Mutating a nanobody against sarcosine oxidase subunit gamma

The starting design is a 125-residue nanobody with no reliably predicted position on its target, the gamma subunit of sarcosine oxidase from Alphaproteobacteria. All structures and binding outcomes here are computed, and none has been measured.

Target: MFKLIPQMPLGGVSKSWAGLNIAEVFSGELVSVAFDDDNSKKLNTRFKKKYGVVPPGPNTFVSIQGGSAFWSGQNQLMLLLDGENINADKDVAIKLDGLAYTSLQSDSWASLTVGGERVYDVLERFTALDLRQPRDGFAARSSAHHMAVFILKLSKTKFHLLTPRSSAQSFYDALCHTADNVI

Starting nanobody: EVQLQASGGGFVQPGGSLRLSCAASGYDLSGSRMGWFRQAPGKEREFVSAISSSSPPRTYYADSVKGRFTISRDNSKNTVYLQMNSLRAEDTATYYCAPLLVAWFETDPELYPYWGQGTQVTVSS

Predicted starting complex, target first:
């Protein structure tokens, strides 16, 4: 039986250590949303109407109708939308009443989960961010080993990392090497 | 604010069947990924099944229920179902439904932010 799902950037890699798992996931359709300052109040109202909550503020992500959203910069958001839809960016633009510019980003990023009892022992060696203090729903743009990453804190013991597809293998290898050295 | 109601539990003999329902008020399930969990006394909640919001939906099952349980949804009724066939004594538990926080399949109960009241399923051997 053939899978009809596109191959993930790293082919679905996964590796486990005592108290830690790192795995590639298919995170759904990723849509960038950018808007002008002049539209921000109208966008906030429309977004709440269509997605059920106000857009995430700095360093946060939130659950929305049909997925989640994280803050990605001033007047910029990323939406992670369930399902497979090559027109997800166009659908978001329509839902937001033309108040935002949208782009499909699904093929530009790789998604990894990192979780377990030892997750902070590994991540604190991998990035300079303090990940213990923030509550669930923390999101940050950062870098690790000179590679860009979005870090989403899903729970006390689990994180979703998004890194550019072009460097995803190097990112995964560096993360696994860090885990090898700490555990 | 969000009210999830699991129902349809009861007493059944081994080999019997039950159909559980998960309905929501104040929350539109049609856009949500949903999961079923169960908890027997003195045990941790364990994953049973999950369904995506996509069309057609993707379904996921714990190995212990695969082939016996079927998850489905009816968005027109704002309801998710769990059809449980060939029930065993080991299936005795309180069953809960909850929305999934992330876009991918997950079994970690911490990624399901809201829990309703459960419904008791008792399989007597």
């Amino acid at each position: 039986m053939f899978k009809l799902i596109p191959q993930m950037p790293l082919g679905g890699v996964s590796k486990s250590w005592a108290g830690l798992n790192i795995a590639e996931v298919f995170s759904g359709e990723l849509v960038s949303v950018a808007f002008d300052d002049d539209n921000s109040k109208k966008l906030n109202t429309r977004f709440k109407k269509k997605y059920g909550v106000v857009p995430p503020g700095p360093n946060t992500f939130v659950s929305i109708q049909g997925g989640s959203a994280f803050w990605s910069g001033q007047n910029q958001l990323m939406l992670l939308l369930d399902g497979e839809n090559i027109n997800a960016d166009k659908d978001v633009a329509i839902k937001l009443d033309g108040l935002a510019y949208t782009s499909l980003q699904s093929d530009s990023w790789a998604s990894l989960t990192v979780g377990g009892e030892r997750v902070y022992d590994v991540l604190e060696r991998f990035t300079a961010l303090d990940l213990r203090q923030p509550r669930d729903g923390f999101a940050a743009r950062s870098s690790a080993h000179h590679m860009a990453v979005f870090i989403l804190k899903l729970s006390k013991t689990k994180f979703h990392l998004l890194t550019p597809r072009s460097s995803a293998q190097s990112f995964y290898d560096a993360l696994c090497h860090t885990a090898d050295n700490v555990i | 604010e969000v009210q999830l109601q699991a129902s349809g539990g009861g007493f059944v003999q081994p080999g019997g069947s039950l159909r559980l329902s998960c309905a929501a008020s104040g929350y539109d399930l049609s856009g949500s990924r949903m999961g079923w969990f169960r908890q027997a006394p003195g045990k941790e909640r364990e994953f049973v099944s999950a369904i995506s919001s996509s069309s057609p939906p993707r379904t996921y099952y714990a190995d212990s229920v695969k082939g016996r349980f079927t998850i489905s949804r009816d968005n027109s009724k704002n309801t998710v179902y769990l059809q449980m066939n060939s029930l065993r004594a080991e299936d005795t538990a309180t069953y809960y439904c909850a929305p999934l926080l992330v876009a991918w399949f997950e079994t970690d109960p911490e990624l399901y932010p809201y829990w309703g009241q459960g419904t008791q399923v008792t399989v007597s051997s």

Numbering is sequential along each chain and follows no antibody scheme. Every mutation is in the nanobody, and each round is built on and compared with the best design so far.

1. D28T in CDR1 comes with L101R in CDR3; neither old residue has contacts that can be assigned. Predicted binding is improved, and both are kept. Arg101 lies against target Phe61 and hydrogen-bonds to the backbone of target Leu154, while Thr28 grazes target Gln65. Leucine's side chain cannot donate such a bond, so arginine may help fix the orientation, though removing the charge of Asp28 could also matter.

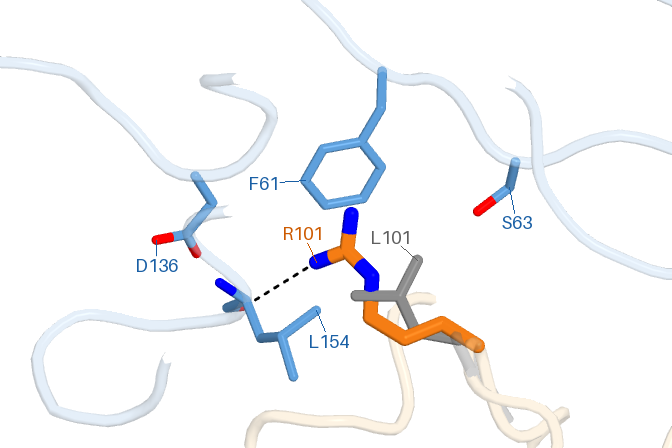
L101R near target Phe61, Ser63, Asp136 and Leu154, with the old side chain gray, the new one orange and target residues blue. Only one of the repeated predictions is pictured each time, with dashes for its possible hydrogen bonds; the text goes by what most predictions agree on, which may be fewer bonds.

2. G31T changes a glycine that brushes target Gln65 and Gly66, and P113A a CDR3 proline with no lasting target contact. The modelled interaction gets stronger, so both carry forward. Thr31 now also skims target Asp82, and nanobody Ala103 settles against that aspartate, while Arg101 leaves target Phe61. These small shifts do not clearly explain the gain.

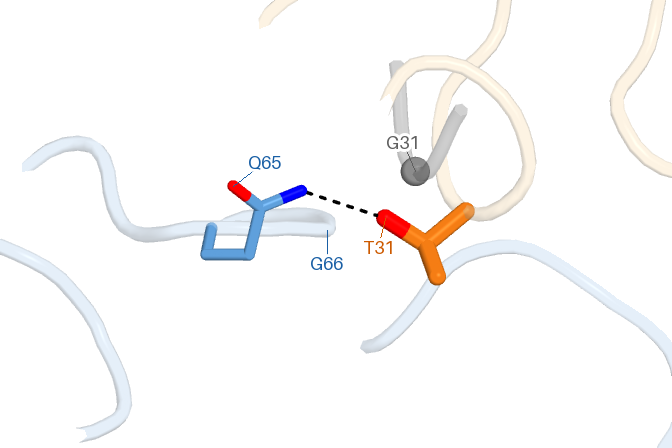
G31T beside target Gln65 and Gly66.

3. S32V replaces a CDR1 serine lightly touching target Gly66 and Asp82, and R101Y replaces the arginine bonded to target Leu154. Predicted binding is greatly reduced, and the pair is dropped. The nanobody no longer has a dependable placement. Tyrosine may be unable to reproduce arginine's bond, or branched valine may fit poorly against the target loop.

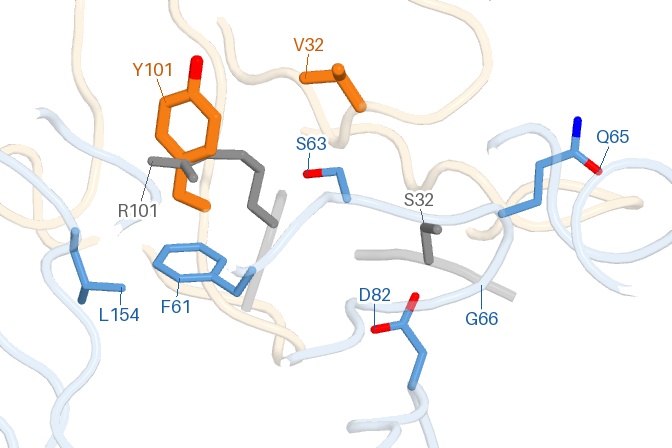
R101Y and S32V with target Phe61, Gly66, Asp82 and Leu154.

4. In CDR1, Y27S changes a ring resting on target Gln65, while T31G restores glycine where threonine grazes target Gln65, Gly66 and Asp82. The modelled interface deteriorates sharply, leaving no trustworthy arrangement. Since Gly31 allows docking in round 1, the missing tyrosine is the likelier cause, although it is not tested alone.

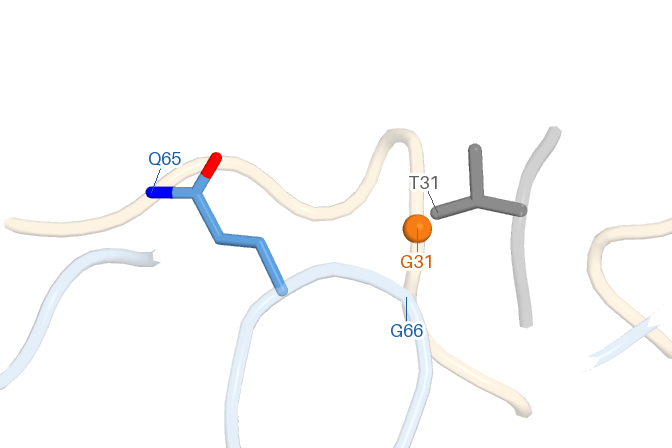
T31G next to target Gln65 and Gly66.

5. R101P and Y114A alter CDR3, where Arg101 bonds to the backbone of target Leu154 and Tyr114 just reaches target Ser63. The modelled interaction gets much weaker, and no clear binding mode emerges. Proline cannot donate a hydrogen bond and restricts the backbone, which may disturb the loop, as may losing the bulk of Tyr114.

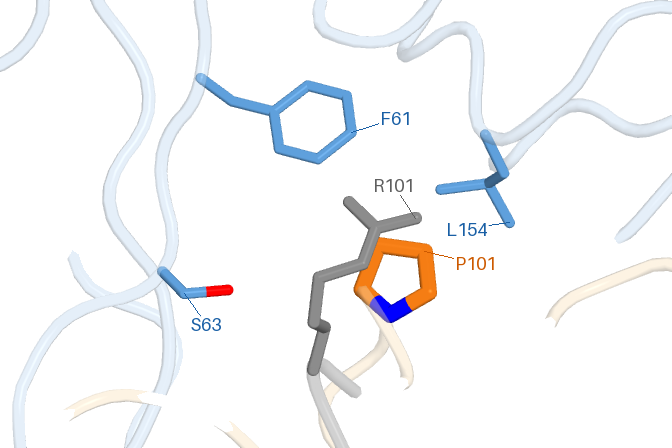
R101P with target Phe61, Ser63 and Leu154.

6. A103W enlarges an alanine sitting against target Ser27 and Asp82, and L111D puts a charge where leucine meets target Leu154. Predicted binding is much reduced, so the round 2 design stays. The nanobody shifts: Trp103 covers a patch including target Phe61, Leu80 and Leu154, and Asp111 forms a salt bridge with target Lys158. However, nanobody Thr28, Ser53 and Arg101 lose hydrogen bonds to the target, and the new contacts apparently cannot compensate.

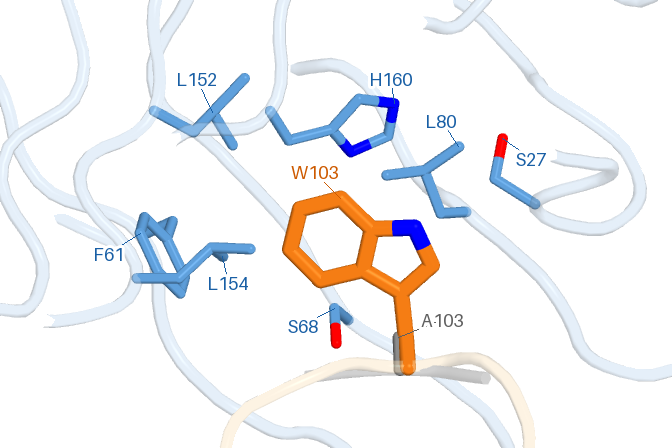
A103W, with the old binder laid onto the new pose, among target Ser27, Phe61, Leu80, Leu154 and His160.

7. L100A trims a CDR3 leucine with no persistent target contact, and D108E lengthens an aspartate that skims target Ser155. The modelled interface improves, making this the best design so far. Glu108 lightly touches target Lys158, and Ala100 still has no steady partner. Elsewhere, nanobody Ser32 bonds to the backbone of target Gly66, the Ser53 backbone bonds to target Asp82, and Ser54 meets target Glu84. Charge attraction or a subtle reseating of the loops could be responsible.

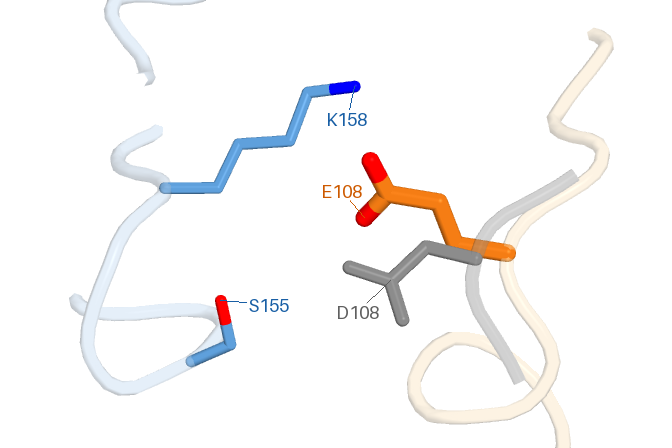
D108E beside target Ser155 and Lys158.

8. T31I changes a threonine in glancing contact with target Gln65, Gly66, Asp82 and Lys95; A103N changes an alanine tucked against target Leu80 and Asp82. Predicted binding is reduced, and neither is kept. Ile31 presses on target Gln65 and Gly66, and Asn103 bonds to the backbones of target Ser27 and Leu80. Yet nanobody Ser32 loses its bond to target Gly66, and Arg33 and Ser53 lose contacts with target Asp82. The larger side chains may displace their neighbours.

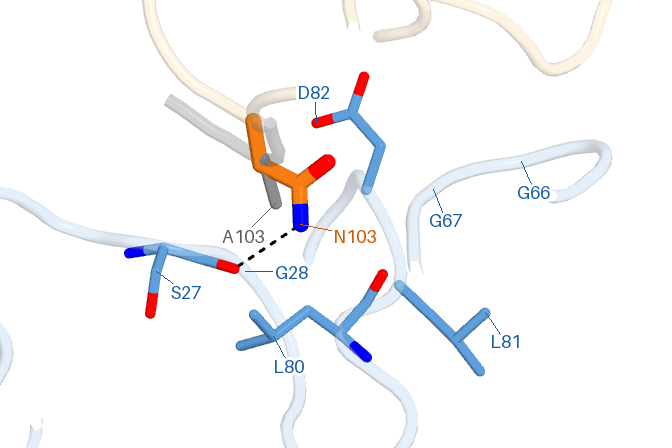
A103N among target Ser27, Gly66, Leu80 and Asp82.

9. R33A removes a CDR1 arginine salt-bridged to target Asp82. W104F shrinks a CDR3 tryptophan lying across target Val25, Ser27, Leu80, Thr113, Leu154 and His160. The result is a far weaker modelled interaction, with no credible docking. Both the charge pair and the broad indole ring are plausible anchors, but this round cannot separate them.

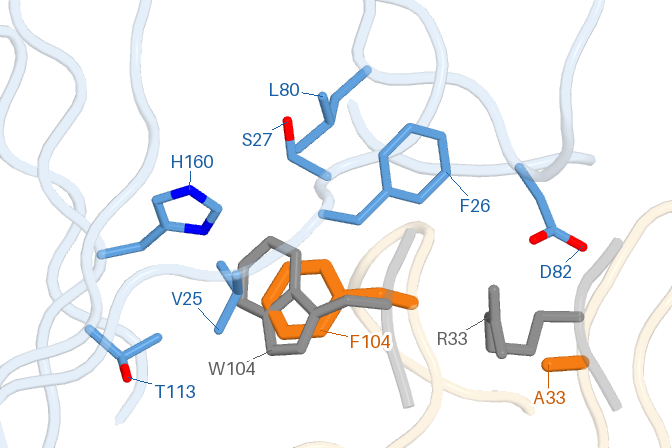
W104F and R33A with target Val25, Ser27, Leu80, Asp82 and His160.

10. T28Q and S32I act on CDR1, where the Thr28 backbone bonds to target Gln65 and Ser32 bonds to the backbone of target Gly66. The modelled interface deteriorates badly. Gln28 makes no stable contact, Ile32 only brushes target Gly66 and Asp82, and nanobody Arg33 loses its packing against that aspartate. Isoleucine has no hydroxyl to offer the target backbone, which probably contributes.

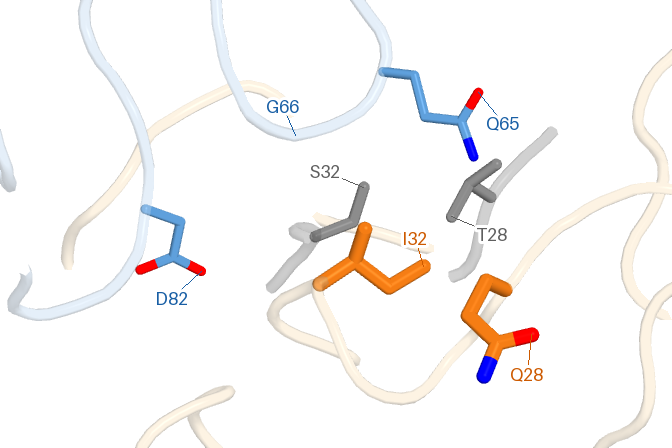
S32I and T28Q near target Gln65, Gly66 and Asp82.

11. G26P replaces a CDR1 glycine grazing target Gln65, and S32N replaces the serine bonded to target Gly66. Predicted binding falls steeply. Asn32 keeps that bond, but Pro26 has no steady contact, nanobody Thr28 loses its bond to target Gln65, and Ser54 and Arg58 lose their hold on target Glu84. A stiffer loop or the longer asparagine may tilt the nanobody.

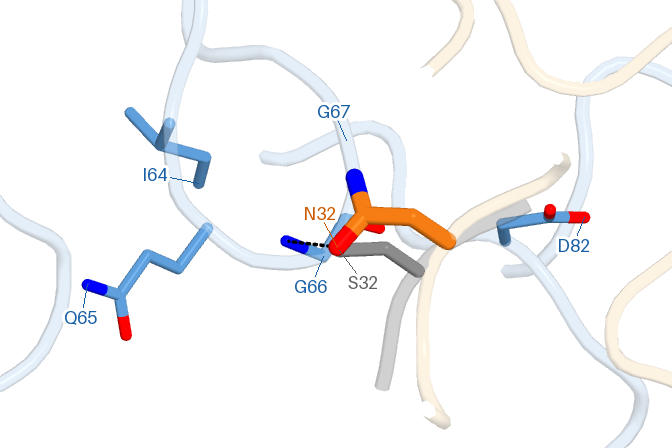
S32N with target Ile64, Gln65, Gly66, Gly67 and Asp82.

12. Y27V swaps the ring on target Gln65, and S53R swaps a CDR2 serine that bonds to target Asp82 through both backbone and hydroxyl. The modelled interaction weakens greatly. Val27 loses touch with the target, and nanobody Thr28 and Ser32 lose their bonds. Arg53 lies against target Asp82 and bonds to its backbone, but forms no salt bridge. An opposite charge seems of little use without suitable geometry, and CDR1 may need the ring for support.

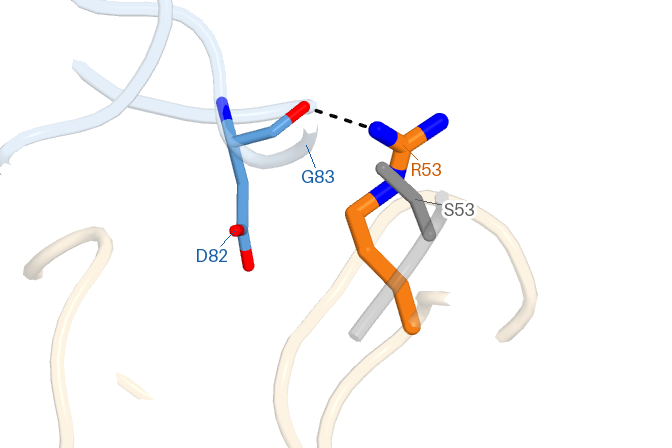
S53R beside target Asp82 and Gly83.

13. S52N and S53G change adjacent CDR2 serines, the first just touching target Asp82 and the second hydrogen-bonded to it. Predicted binding is heavily reduced. Asn52 remains a marginal contact, and Gly53 retains only a bond from its own backbone. Nanobody Ser32 loses its bond to target Gly66, and Ser54 its packing against target Glu84. The Ser53 hydroxyl may help position this region, though Asn52 could share the blame.

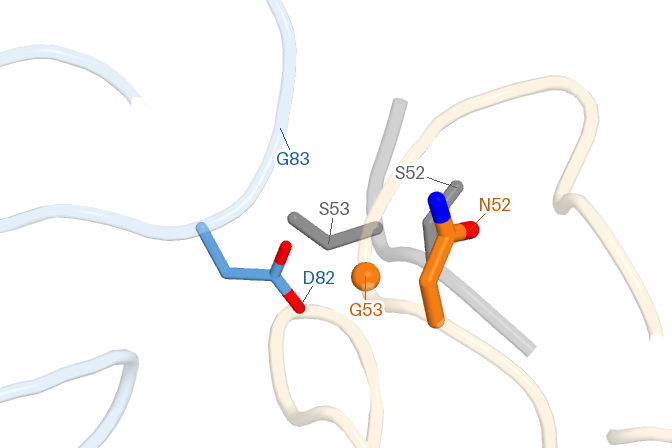
S53G and S52N near target Asp82 and Gly83.

14. S52L replaces the serine skimming target Asp82, and S54Q the one resting on target Gly83 and Glu84. The modelled interface deteriorates severely. Neither new residue holds a contact, and nanobody Thr28, Ser32 and Ser53 lose hydrogen bonds, although CDR3 gains contacts with target Ser27, Ser155 and Lys158. Bulkier residues probably keep CDR2 from approaching closely.

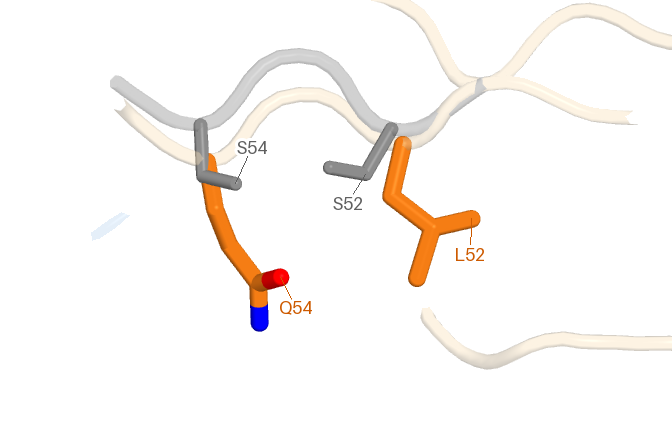
S54Q and S52L, with the old binder laid onto the new pose and no target residue near enough to draw.

15. S32Y changes the serine bonded to target Gly66, while E106S changes a CDR3 glutamate salt-bridged to target Lys158. A large drop in predicted binding follows. Tyr32 lies against target Ser63 instead, Ser106 finds no regular partner, and nanobody Tyr27 and Thr28 lose their interactions with target Gln65. Crowding in CDR1 and the missing charge pair are both plausible causes.

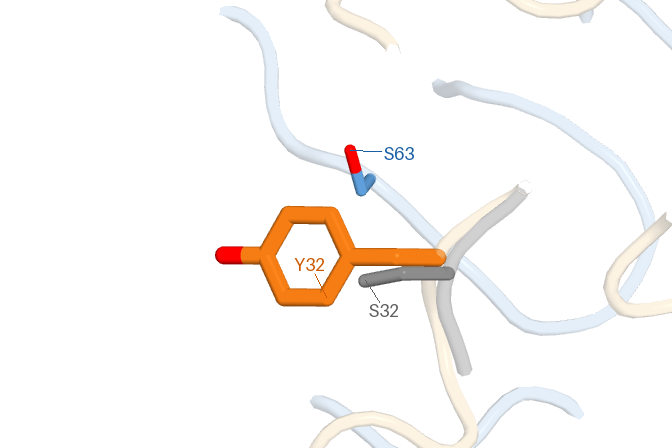
S32Y near target Ser63, with the old binder laid onto the new pose.

16. G26A adds a methyl where glycine brushes target Gln65, and S53F substitutes a ring for the serine bonded to target Asp82. The modelled interaction gets far weaker. Ala26 keeps the light contact, whereas Phe53 leans on target Asp82 without hydrogen bonds, and nanobody Ser54 loses its packing against target Glu84. A nonpolar ring likely suits this acidic loop poorly, though Ala26 may also restrict CDR1.

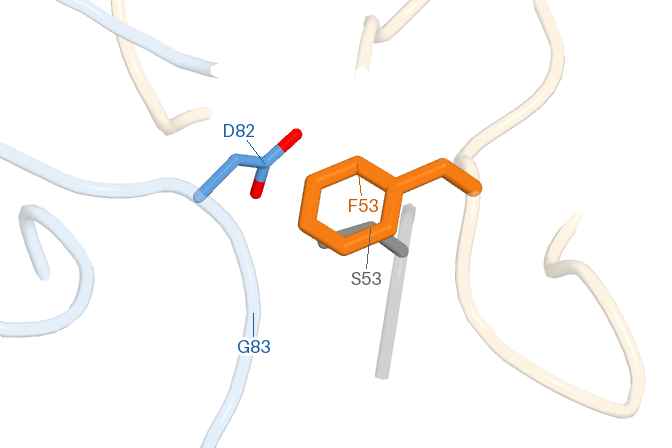
S53F beside target Asp82 and Gly83.

The best design overall comes from round 7 and carries D28T, G31T, L100A, L101R, D108E and P113A. Its predicted binding is greatly improved over the start, with moderate confidence in the modelled interface.

Final nanobody: EVQLQASGGGFVQPGGSLRLSCAASGYTLSTSRMGWFRQAPGKEREFVSAISSSSPPRTYYADSVKGRFTISRDNSKNTVYLQMNSLRAEDTATYYCAPARVAWFETEPELYAYWGQGTQVTVSS

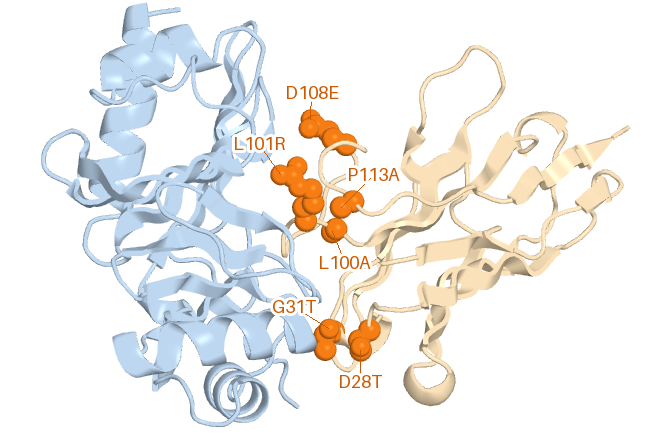
The whole final complex, with the target pale blue, the nanobody pale orange and side chains that differ from the start as orange spheres.

So what does this target want? Because mutations come in pairs, preferences at single positions are inferences. At the target's Gln65–Gly66 loop, the predictions favor a ring at nanobody position 27, a backbone bond from Thr28 and a small hydroxyl side chain at 32. For the target's acidic Asp82–Glu84 loop, they favor salt bridges from nanobody Arg33 and Arg58, with compact serines at 52 to 54 and hydrogen bonds from Ser53.

In CDR3, the favored arrangement has broad Trp104 over target Leu80 and Leu154, small Ala103 beside it, and nonpolar Val102 and Leu111 against target Leu154. Around that core, nanobody Arg101 hydrogen-bonds to target Ser63 and the Leu154 backbone, and acidic Glu106 pairs with target Lys158.

The predictions argue against enlarging nanobody positions 32, 52 to 54 or 103, shrinking the rings at 27 or 104, or removing the arginines at 33 or 101. Above all, they disfavor new contacts that come at the cost of the existing hydrogen bonds to target Gln65, Gly66 and Asp82.